A leucine on one of its helices lay at the centre of the site on this target, a DUF2442 domain-containing protein from Geobacteraceae. The binder was a nanobody, numbered here sequentially along its chain. All structures and binding effects were computed, and none was measured.

Target: MLSLIKRYMPPIESYQVLQYEHEGLLHRIKLRVVFIDGSILHVKEYRFSDDTRKYAYNWTTSDGTLKIRWDNAEHWGEIPTHPHHKHIGSESTPSPSTETSFAEVLLYIVANFSVQKKEGFQI

Starting nanobody: DVQLQASGGGSVQAGGSLRLSCVASQNIVDKYVMGWYRQVPGSQRERVALIHGDTTLYAGSVEGRFTISRDNAKNSIYLQMNNLKPEDSAVYYCRAVYYASYWGQGTQVTVSS

In silico complex, binder last:
């Protein structure tokens, strides 16, 4: 997880480990990742003794407005990618998500920077 | 300063294949986030395929049909497009992201029904 962050610097500007717990087979990590555009990713990753994984990745603007939240909470059984899903712009009904790992979420976020022709062309 | 040159576009019948190439002016494809995007007139550019390290992502509409790849020795990325559909018709752009974003010129793909 941390070695992957270092490979993304840039466009990751900084990161902070908020929580790291390793109790036998139980693993808990919380990270805060800041990108060069000022956006922030909050990472929660849990691995349990039965090798099950729970995650939440919250991508926000610098002032805390939700951009996308990825999680695998089992609330949404009808989504084709169940239990994996994402909430775009709001906490309402989620969308299917093919991004299901920290690596895939990072790639998605960085690729989302300045995707408009005018912005990428004019800067 | 990074320059990207895309090629391999053309006209093809539905069900056909094309391979796009993007050559970088510097040895960057190993470190940078690389990708293919496409644009239909009047619409915003959309992501098609992305690669960084061993991680790839695809738009849902192309998954299983398109494959992004990288050749570090040739400083290039590729997009293999199989089972092409009329809705895949667009101008395709390659992109590199590091401190800034760098775009190649587009290459037109036209798929006839």
């Amino acid at each position: 997880m941390l070695s992957l962050i270092k490979r993304y610097m840039p466009p990751i500007e900084s990161y902070q480990v908020l929580q790291y717990e390793h109790e036998g087979l139980l693993h808990r990590i919380k990270l805060r990742v800041v990108f060069i555009d000022g956006s922030i990713l909050h990472v929660k990753e849990y691995r349990f003794s039965d090798d099950t994984r729970k995650y939440a990745y919250n991508w926000t603007t610098s002032d805390g407005t939700l951009k996308i939240r990825w999680d695998n909470a089992e609330h949404w059984g009808e989504i084709p990618t169940h239990p994996h899903h994402k909430h775009i712009g709001s906490e309402s009904t989620p969308s299917p998500s093919t991004e299901t790992s920290f690596a895939e979420v990072l790639l998605y976020i960085v690729a989302n920077f300045s995707v408009q022709k005018k912005e990428g062309f004019q800067i | 300063d990074v320059q990207l040159q895309a090629s391999g576009g053309g006209s093809v019948q539905a069900g056909g294949s094309l391979r796009l190439s993007c050559v970088a002016s510097q040895n960057i494809v190993d470190k940078y986030v690389m990708g293919w995007y496409r644009q239909v007139p009047g619409s915003q550019r959309e992501r098609v395929a992305l690669i960084h390290g061993d991680t790839t992502l695809y738009a849902g509409s192309v998954e299983g049909r398109f494959t992004i790849s990288r050749d570090n020795a040739k400083n290039s990325i590729y997009l293999q497009m199989n089972n092409l559909k009329p809705e895949d018709s667009a101008v395709y752009y390659c992109r590199a992201v590091y401190y800034a974003s760098y775009w190649g010129q587009g290459t037109q793909v036209t798929v006839s029904s």

That leucine, Leu107, met the binder's Val33, Leu50, Thr55 and Leu57. The starting design was the first lead.

## Variant 1: T56G

The binder's Thr56, in CDR2, only grazed the target's Leu107. The T56G variant was predicted to bind far more weakly than the current lead. No reliable complex emerged, perhaps because glycine loosened the backbone between two contact residues.

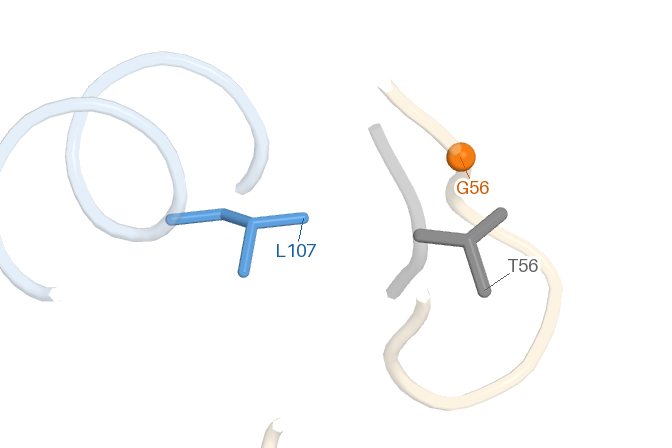
T56G near the target's Leu107, with the old side chain gray, the new one orange and target residues blue. Dashes in these pictures mark polar contacts in a single prediction; a bond that most other predictions lack is treated as absent in the text.

## Variant 2: H52V

His52 of CDR2 lay against the target's Arg7 and Tyr8 and hydrogen-bonded to Tyr8. After H52V, the computed affinity was much lower. The binding mode became uncertain, and valine was probably too short to replace the ring.

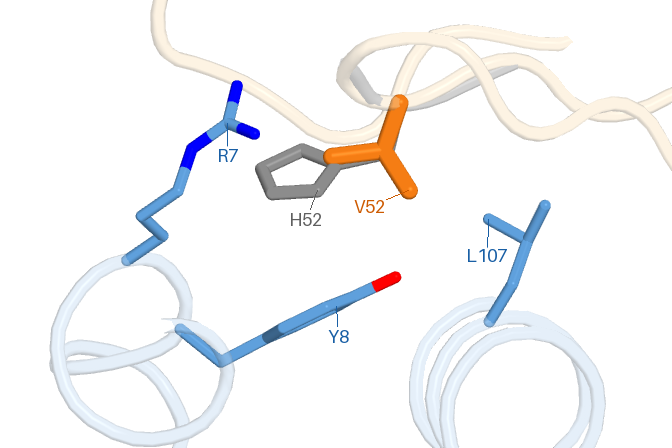
H52V overlaid on the lead's pose, with the target's Arg7, Tyr8 and Leu107.

## Variant 3: G53K

The binder's Gly53 brushed the target's Arg7. After G53K, the model showed a loss in affinity. Lysine rested against Arg7, where like charges may have repelled each other.

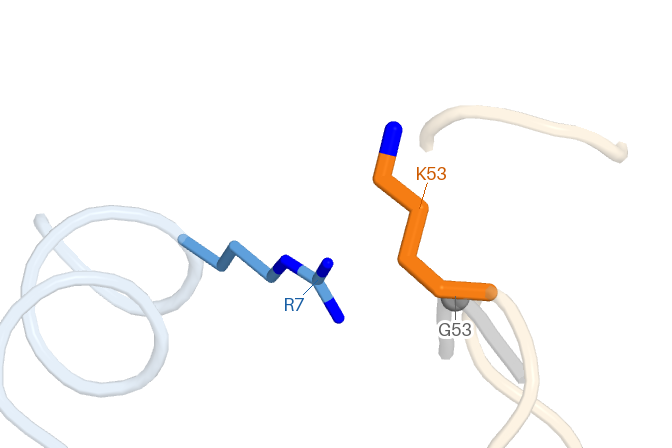
G53K beside the target's Arg7.

## Variant 4: L57F

Leu57 of CDR2 nestled among the target's Glu99, Glu104, Leu107 and Tyr108. The L57F variant was expected to bind far more weakly. It could not be placed with confidence, suggesting that a rigid ring did not fit this niche.

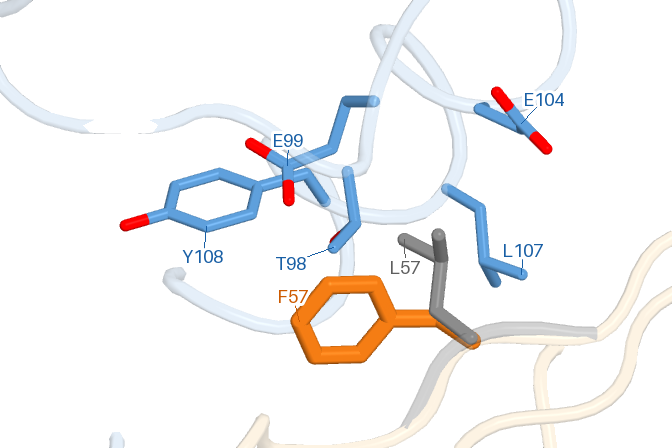
L57F overlaid on the lead's pose, with the target's Glu99, Glu104, Leu107 and Tyr108.

## Variant 5: H52T

Threonine replaced the binder's His52, the partner of the target's Arg7 and Tyr8. After H52T, the predicted affinity was much lower. Again no dependable pose appeared, so a hydroxyl apparently could not make up for the missing ring.

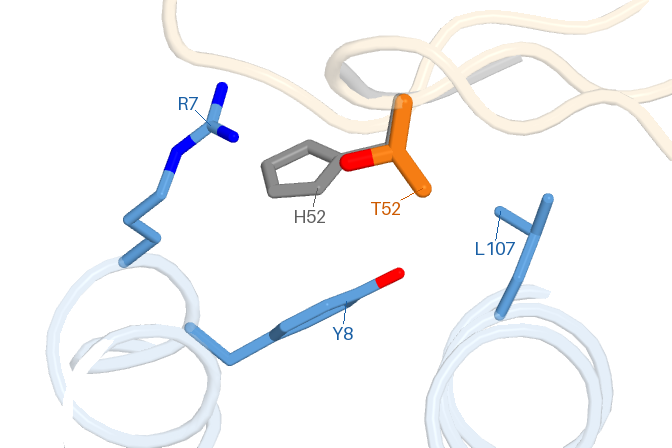
H52T overlaid on the lead's pose, with the target's Arg7, Tyr8 and Leu107.

## Variant 6: Y98K

Tyr98 of CDR3 leaned on the target's Pro10. After Y98K, the binder showed a computed loss in affinity. Lysine only skimmed Pro10, probably lacking the flat face that lets aromatic rings stack on proline.

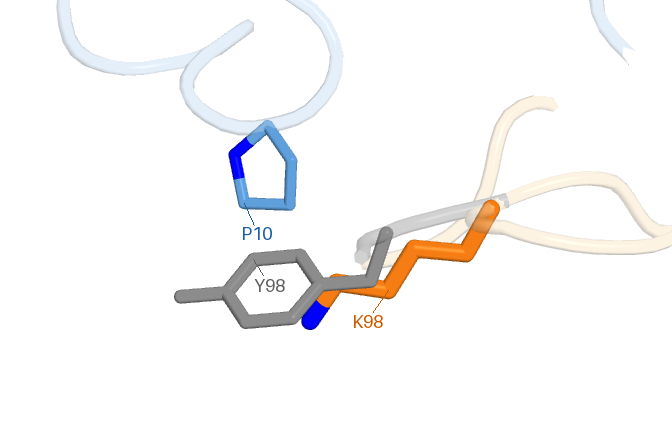
Y98K beside the target's Pro10.

## Variant 7: R95L

Arg95 of CDR3 hydrogen-bonded to the target's backbone at Ala111, Phe113 and Ser114. The R95L variant was predicted to bind on par with the current lead. Leucine lay against Ser114, and the binder's Ser101 gained packing and a hydrogen bond there, possibly offsetting the lost bonds. Arg95 was retained.

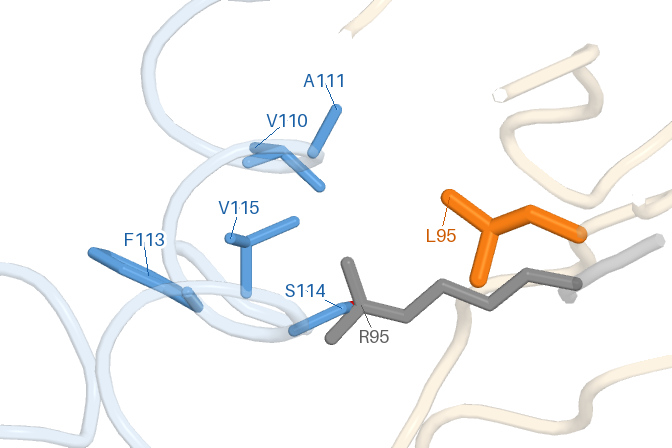
R95L with the target's Ala111, Phe113 and Ser114.

## Variant 8: L50F, G53S, R95Q, Y98R

The binder's Leu50 touched the target's Leu107 and Ala111, Gly53 grazed Arg7, Arg95 bonded to the backbone around Phe113, and Tyr98 met Pro10. After all four changes, the modelled affinity was much lower. The complex was poorly defined, and no single change could be blamed.

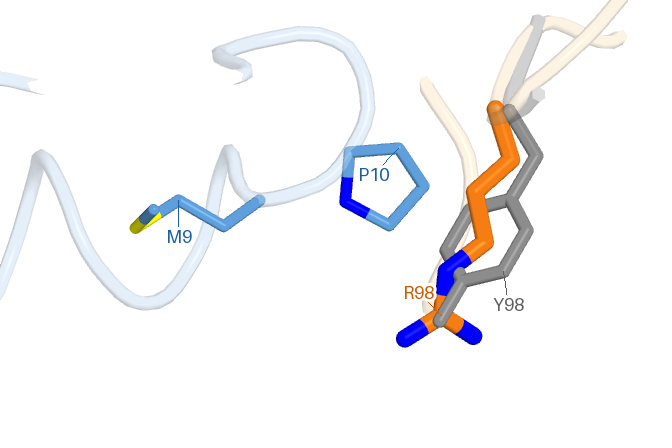
Y98R overlaid on the lead's pose, with the target's Met9 and Pro10.

## Variant 9: V97T

Val97 of CDR3 sat against the target's Val110. After V97T, the model showed a large loss in affinity and offered no trustworthy pose. Threonine has nearly the shape of valine, so the likely cost was a polar hydroxyl in a nonpolar contact.

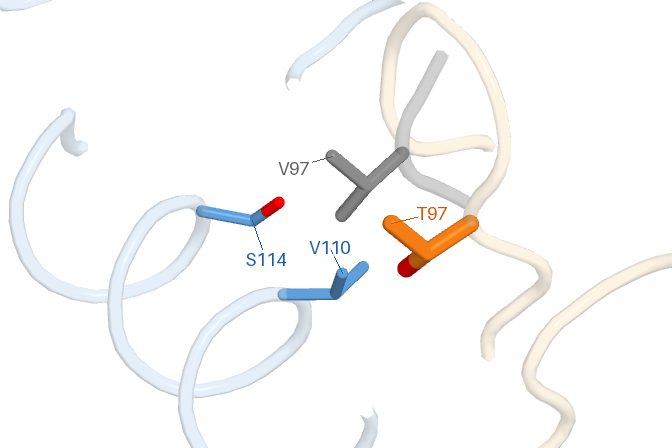
V97T with the target's Val110 and Ser114.

## Variant 10: L57F, R95G, Y98R, Y99P

These changes replaced the binder's Leu57 beside the target's Leu107 and Tyr108, the backbone-bonding Arg95, and both tyrosines on Pro10. The variant was expected to bind far more weakly. Its placement was unresolved. L57F had done as much alone, leaving the other effects unknown.

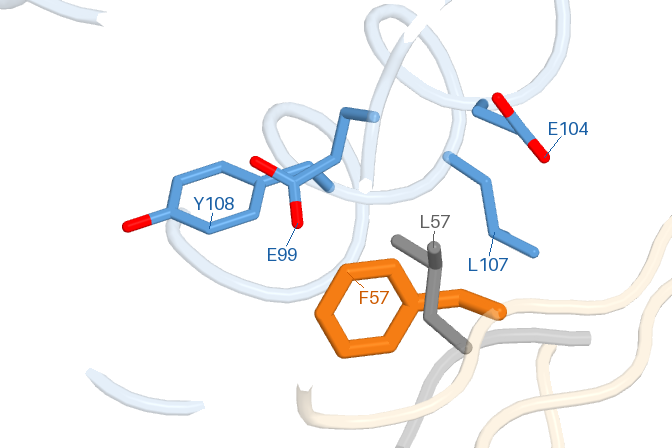
L57F with the target's Glu99, Glu104, Leu107 and Tyr108.

## Variant 11: K31Y, Y58K, Y98W, A100V

The binder's Lys31 and Ala100 made no lasting contacts, Tyr58 grazed the target's Thr98, and Tyr98 rested on Pro10. After these changes, the predicted affinity was higher, and the variant became the current lead. Trp98 spread across the target's Met9, Pro10 and Pro11, while the other three positions still made little or no contact. The broader ring was a plausible cause, although it was never tested alone.

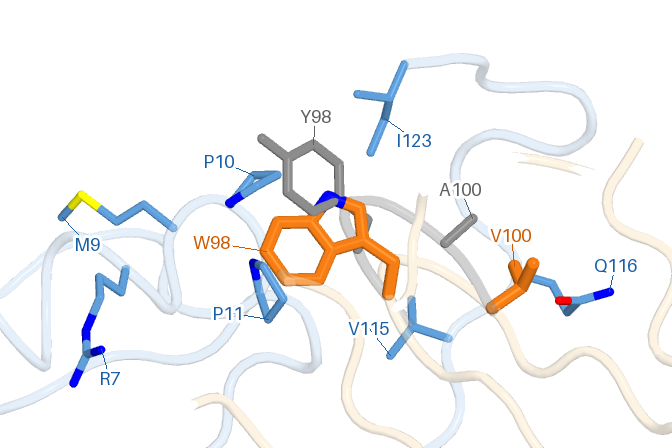
Y98W and A100V, with target residues including Met9, Pro10, Pro11 and Val115.

## Variant 12: Y31R

The new Tyr31 of CDR1 had no steady partner on the target. After Y31R, the binder showed computed parity with the current lead. Arginine found no partner either, which probably explained the tolerance. Tyr31 stayed.

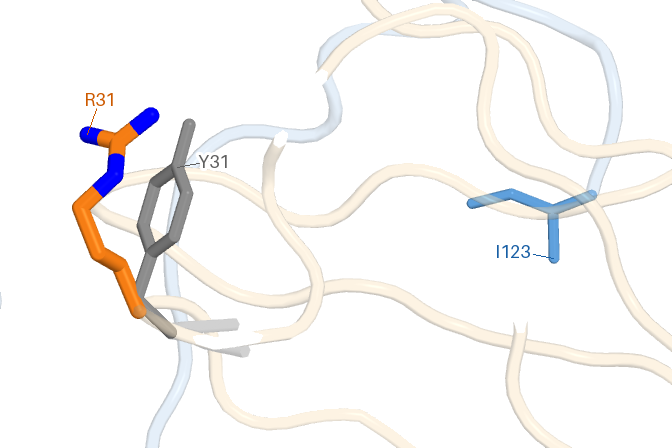
Y31R with the target's Ile123.

## Variant 13: R95Y

In this lead, the binder's Arg95 bonded only to the backbone of the target's Ala111. The R95Y variant was predicted to bind more weakly. Tyrosine kept that bond, but the pose shifted, the binder's Asp30 backbone bonded to Arg7, and Trp98 reached Tyr8. These added contacts did not explain the decline.

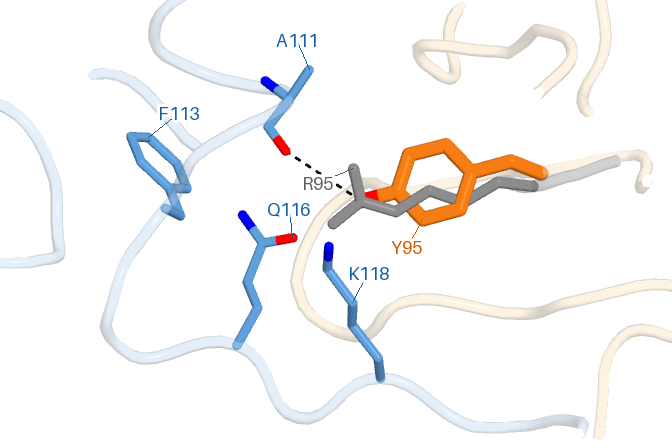
R95Y with the target's Ala111, Phe113, Gln116 and Lys118.

## Variant 14: Y32A, L50Y, L57V, Y99M

The binder's Tyr32 had no regular contact, Leu50 and Leu57 both met the target's Leu107, and Tyr99 touched Pro10 and Phe121. After the four changes, the computed affinity was much lower. No credible complex formed. Altering both leucines may have spoiled the fit around Leu107, but the changes were not separated.

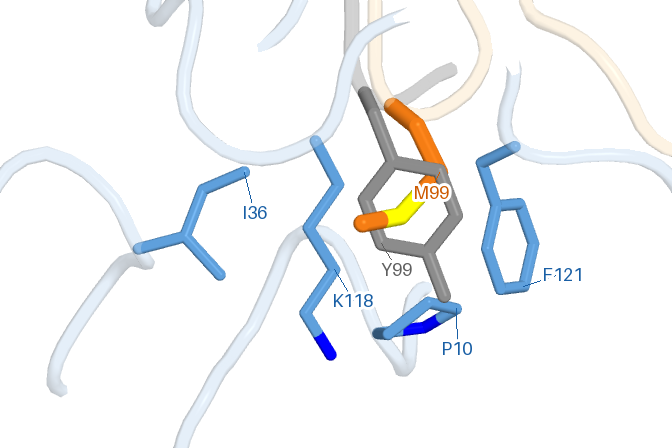
Y99M overlaid on the lead's pose, with the target's Pro10, Ile36, Lys118 and Phe121.

## Variant 15: Y99K

Tyr99 of CDR3 lay against the target's Pro10 and Phe121. After Y99K, the binder showed a predicted gain in affinity, and this variant became the current lead. The pose shifted, with lysine keeping Pro10 and exchanging Phe121 for Ile36. Its flexible chain may have let the binder settle more comfortably.

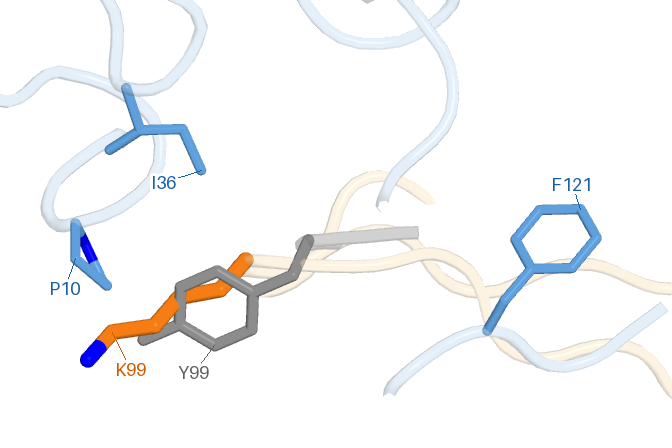
Y99K with the target's Pro10, Ile36 and Phe121.

## Variant 16: H52F

The binder's His52 still contacted the target's Arg7 and Tyr8, with a hydrogen bond to the latter. The H52F variant was expected to bind on par with the current lead, which kept its histidine. Phenylalanine lost the bond but touched both residues and also Leu4. Together with the valine and threonine results, this suggested that a ring mattered more than hydrogen bonding.

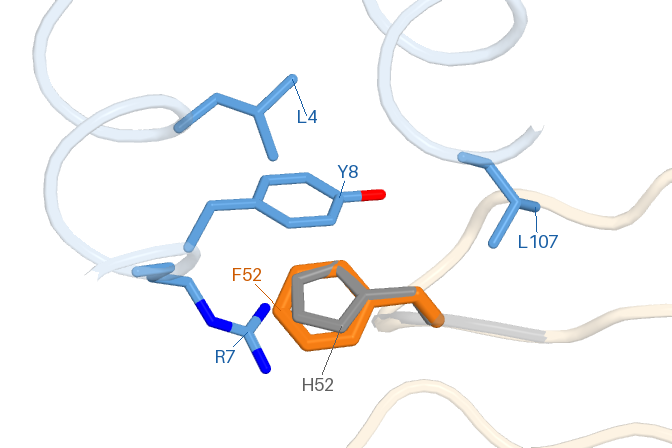
H52F with the target's Leu4, Arg7, Tyr8 and Leu107.

## Variant 17: L50V

Leu50 of CDR2 pressed against the target's Leu107 and Ala111. After L50V, the modelled affinity was higher, making this the current lead. Valine kept both contacts. The binder's Tyr37 and Arg95 regained backbone hydrogen bonds to Ala111 and Phe113, respectively, while Lys99 left Ile36. The smaller side chain may have allowed a closer approach to the helix.

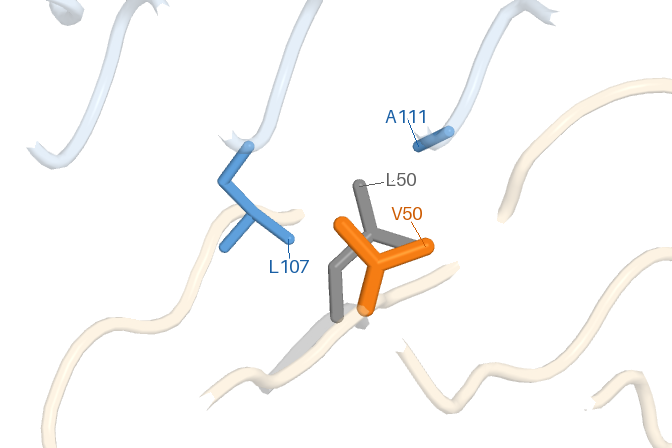
L50V with the target's Leu107 and Ala111.

## Variant 18: R95Y

The binder's Arg95 now bonded to the target's backbone at Ala111 and Phe113. After R95Y, the binder showed a computed loss in affinity. Tyrosine kept the Ala111 bond and both touched and bonded to Ser114, while the binder's Val33 and Arg47 reached Ala111. Extra contacts again failed to help, perhaps because the stiff ring fitted this loop poorly.

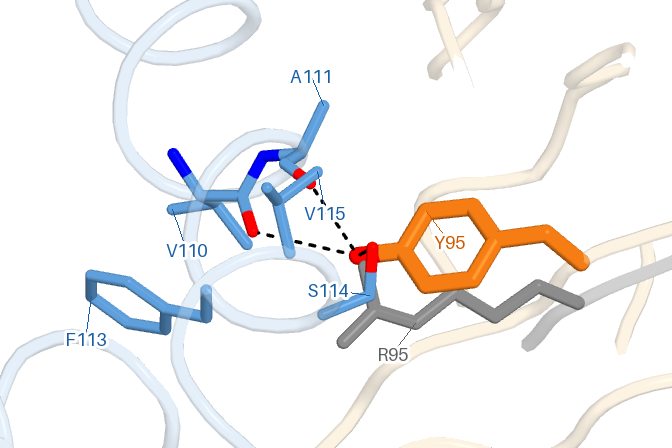
R95Y with the target's Ala111, Phe113 and Ser114.

## What the predictions favored

The best design was variant 17, carrying K31Y, L50V, Y58K, Y98W, Y99K and A100V. It was predicted to bind far better than the start, with moderate confidence in its interface.

Final nanobody: DVQLQASGGGSVQAGGSLRLSCVASQNIVDYYVMGWYRQVPGSQRERVAVIHGDTTLKAGSVEGRFTISRDNAKNSIYLQMNNLKPEDSAVYYCRAVWKVSYWGQGTQVTVSS

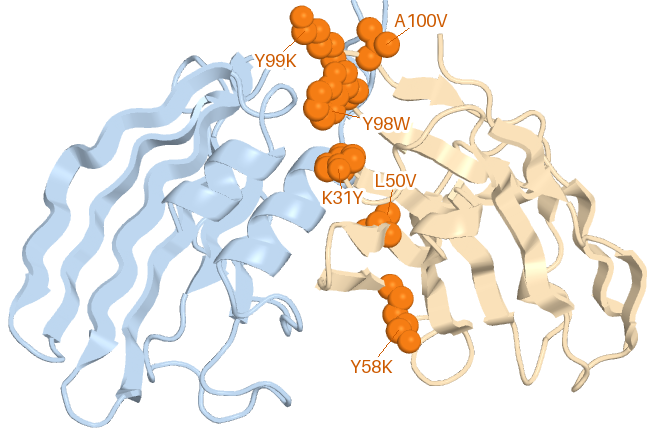
The final complex, with the target pale blue, the binder pale orange and side chains that differ from the start as orange spheres.

On the target's helix from Ala103 to Ala111, the predictions favored compact nonpolar side chains: valine at binder positions 50 and 97, and leucine at 57. The binder's Val33, Arg47 and Thr55 also packed there but were never varied. At the helix end, the binder's Tyr37 and Arg95 supplied hydrogen bonds to the backbone, although leucine was tolerated at 95.

Against the target's Arg7 and Tyr8, binder position 52 favored a ring, either histidine or phenylalanine. The stretch from Met9 to Pro11 suited an aromatic residue at 98, with lysine beside it at 99.

The predictions argued most strongly against short branched residues at binder position 52, glycine at 56, phenylalanine at 57 and a polar group at 97. They also disfavored lysine at 53 or 98 and tyrosine at 95.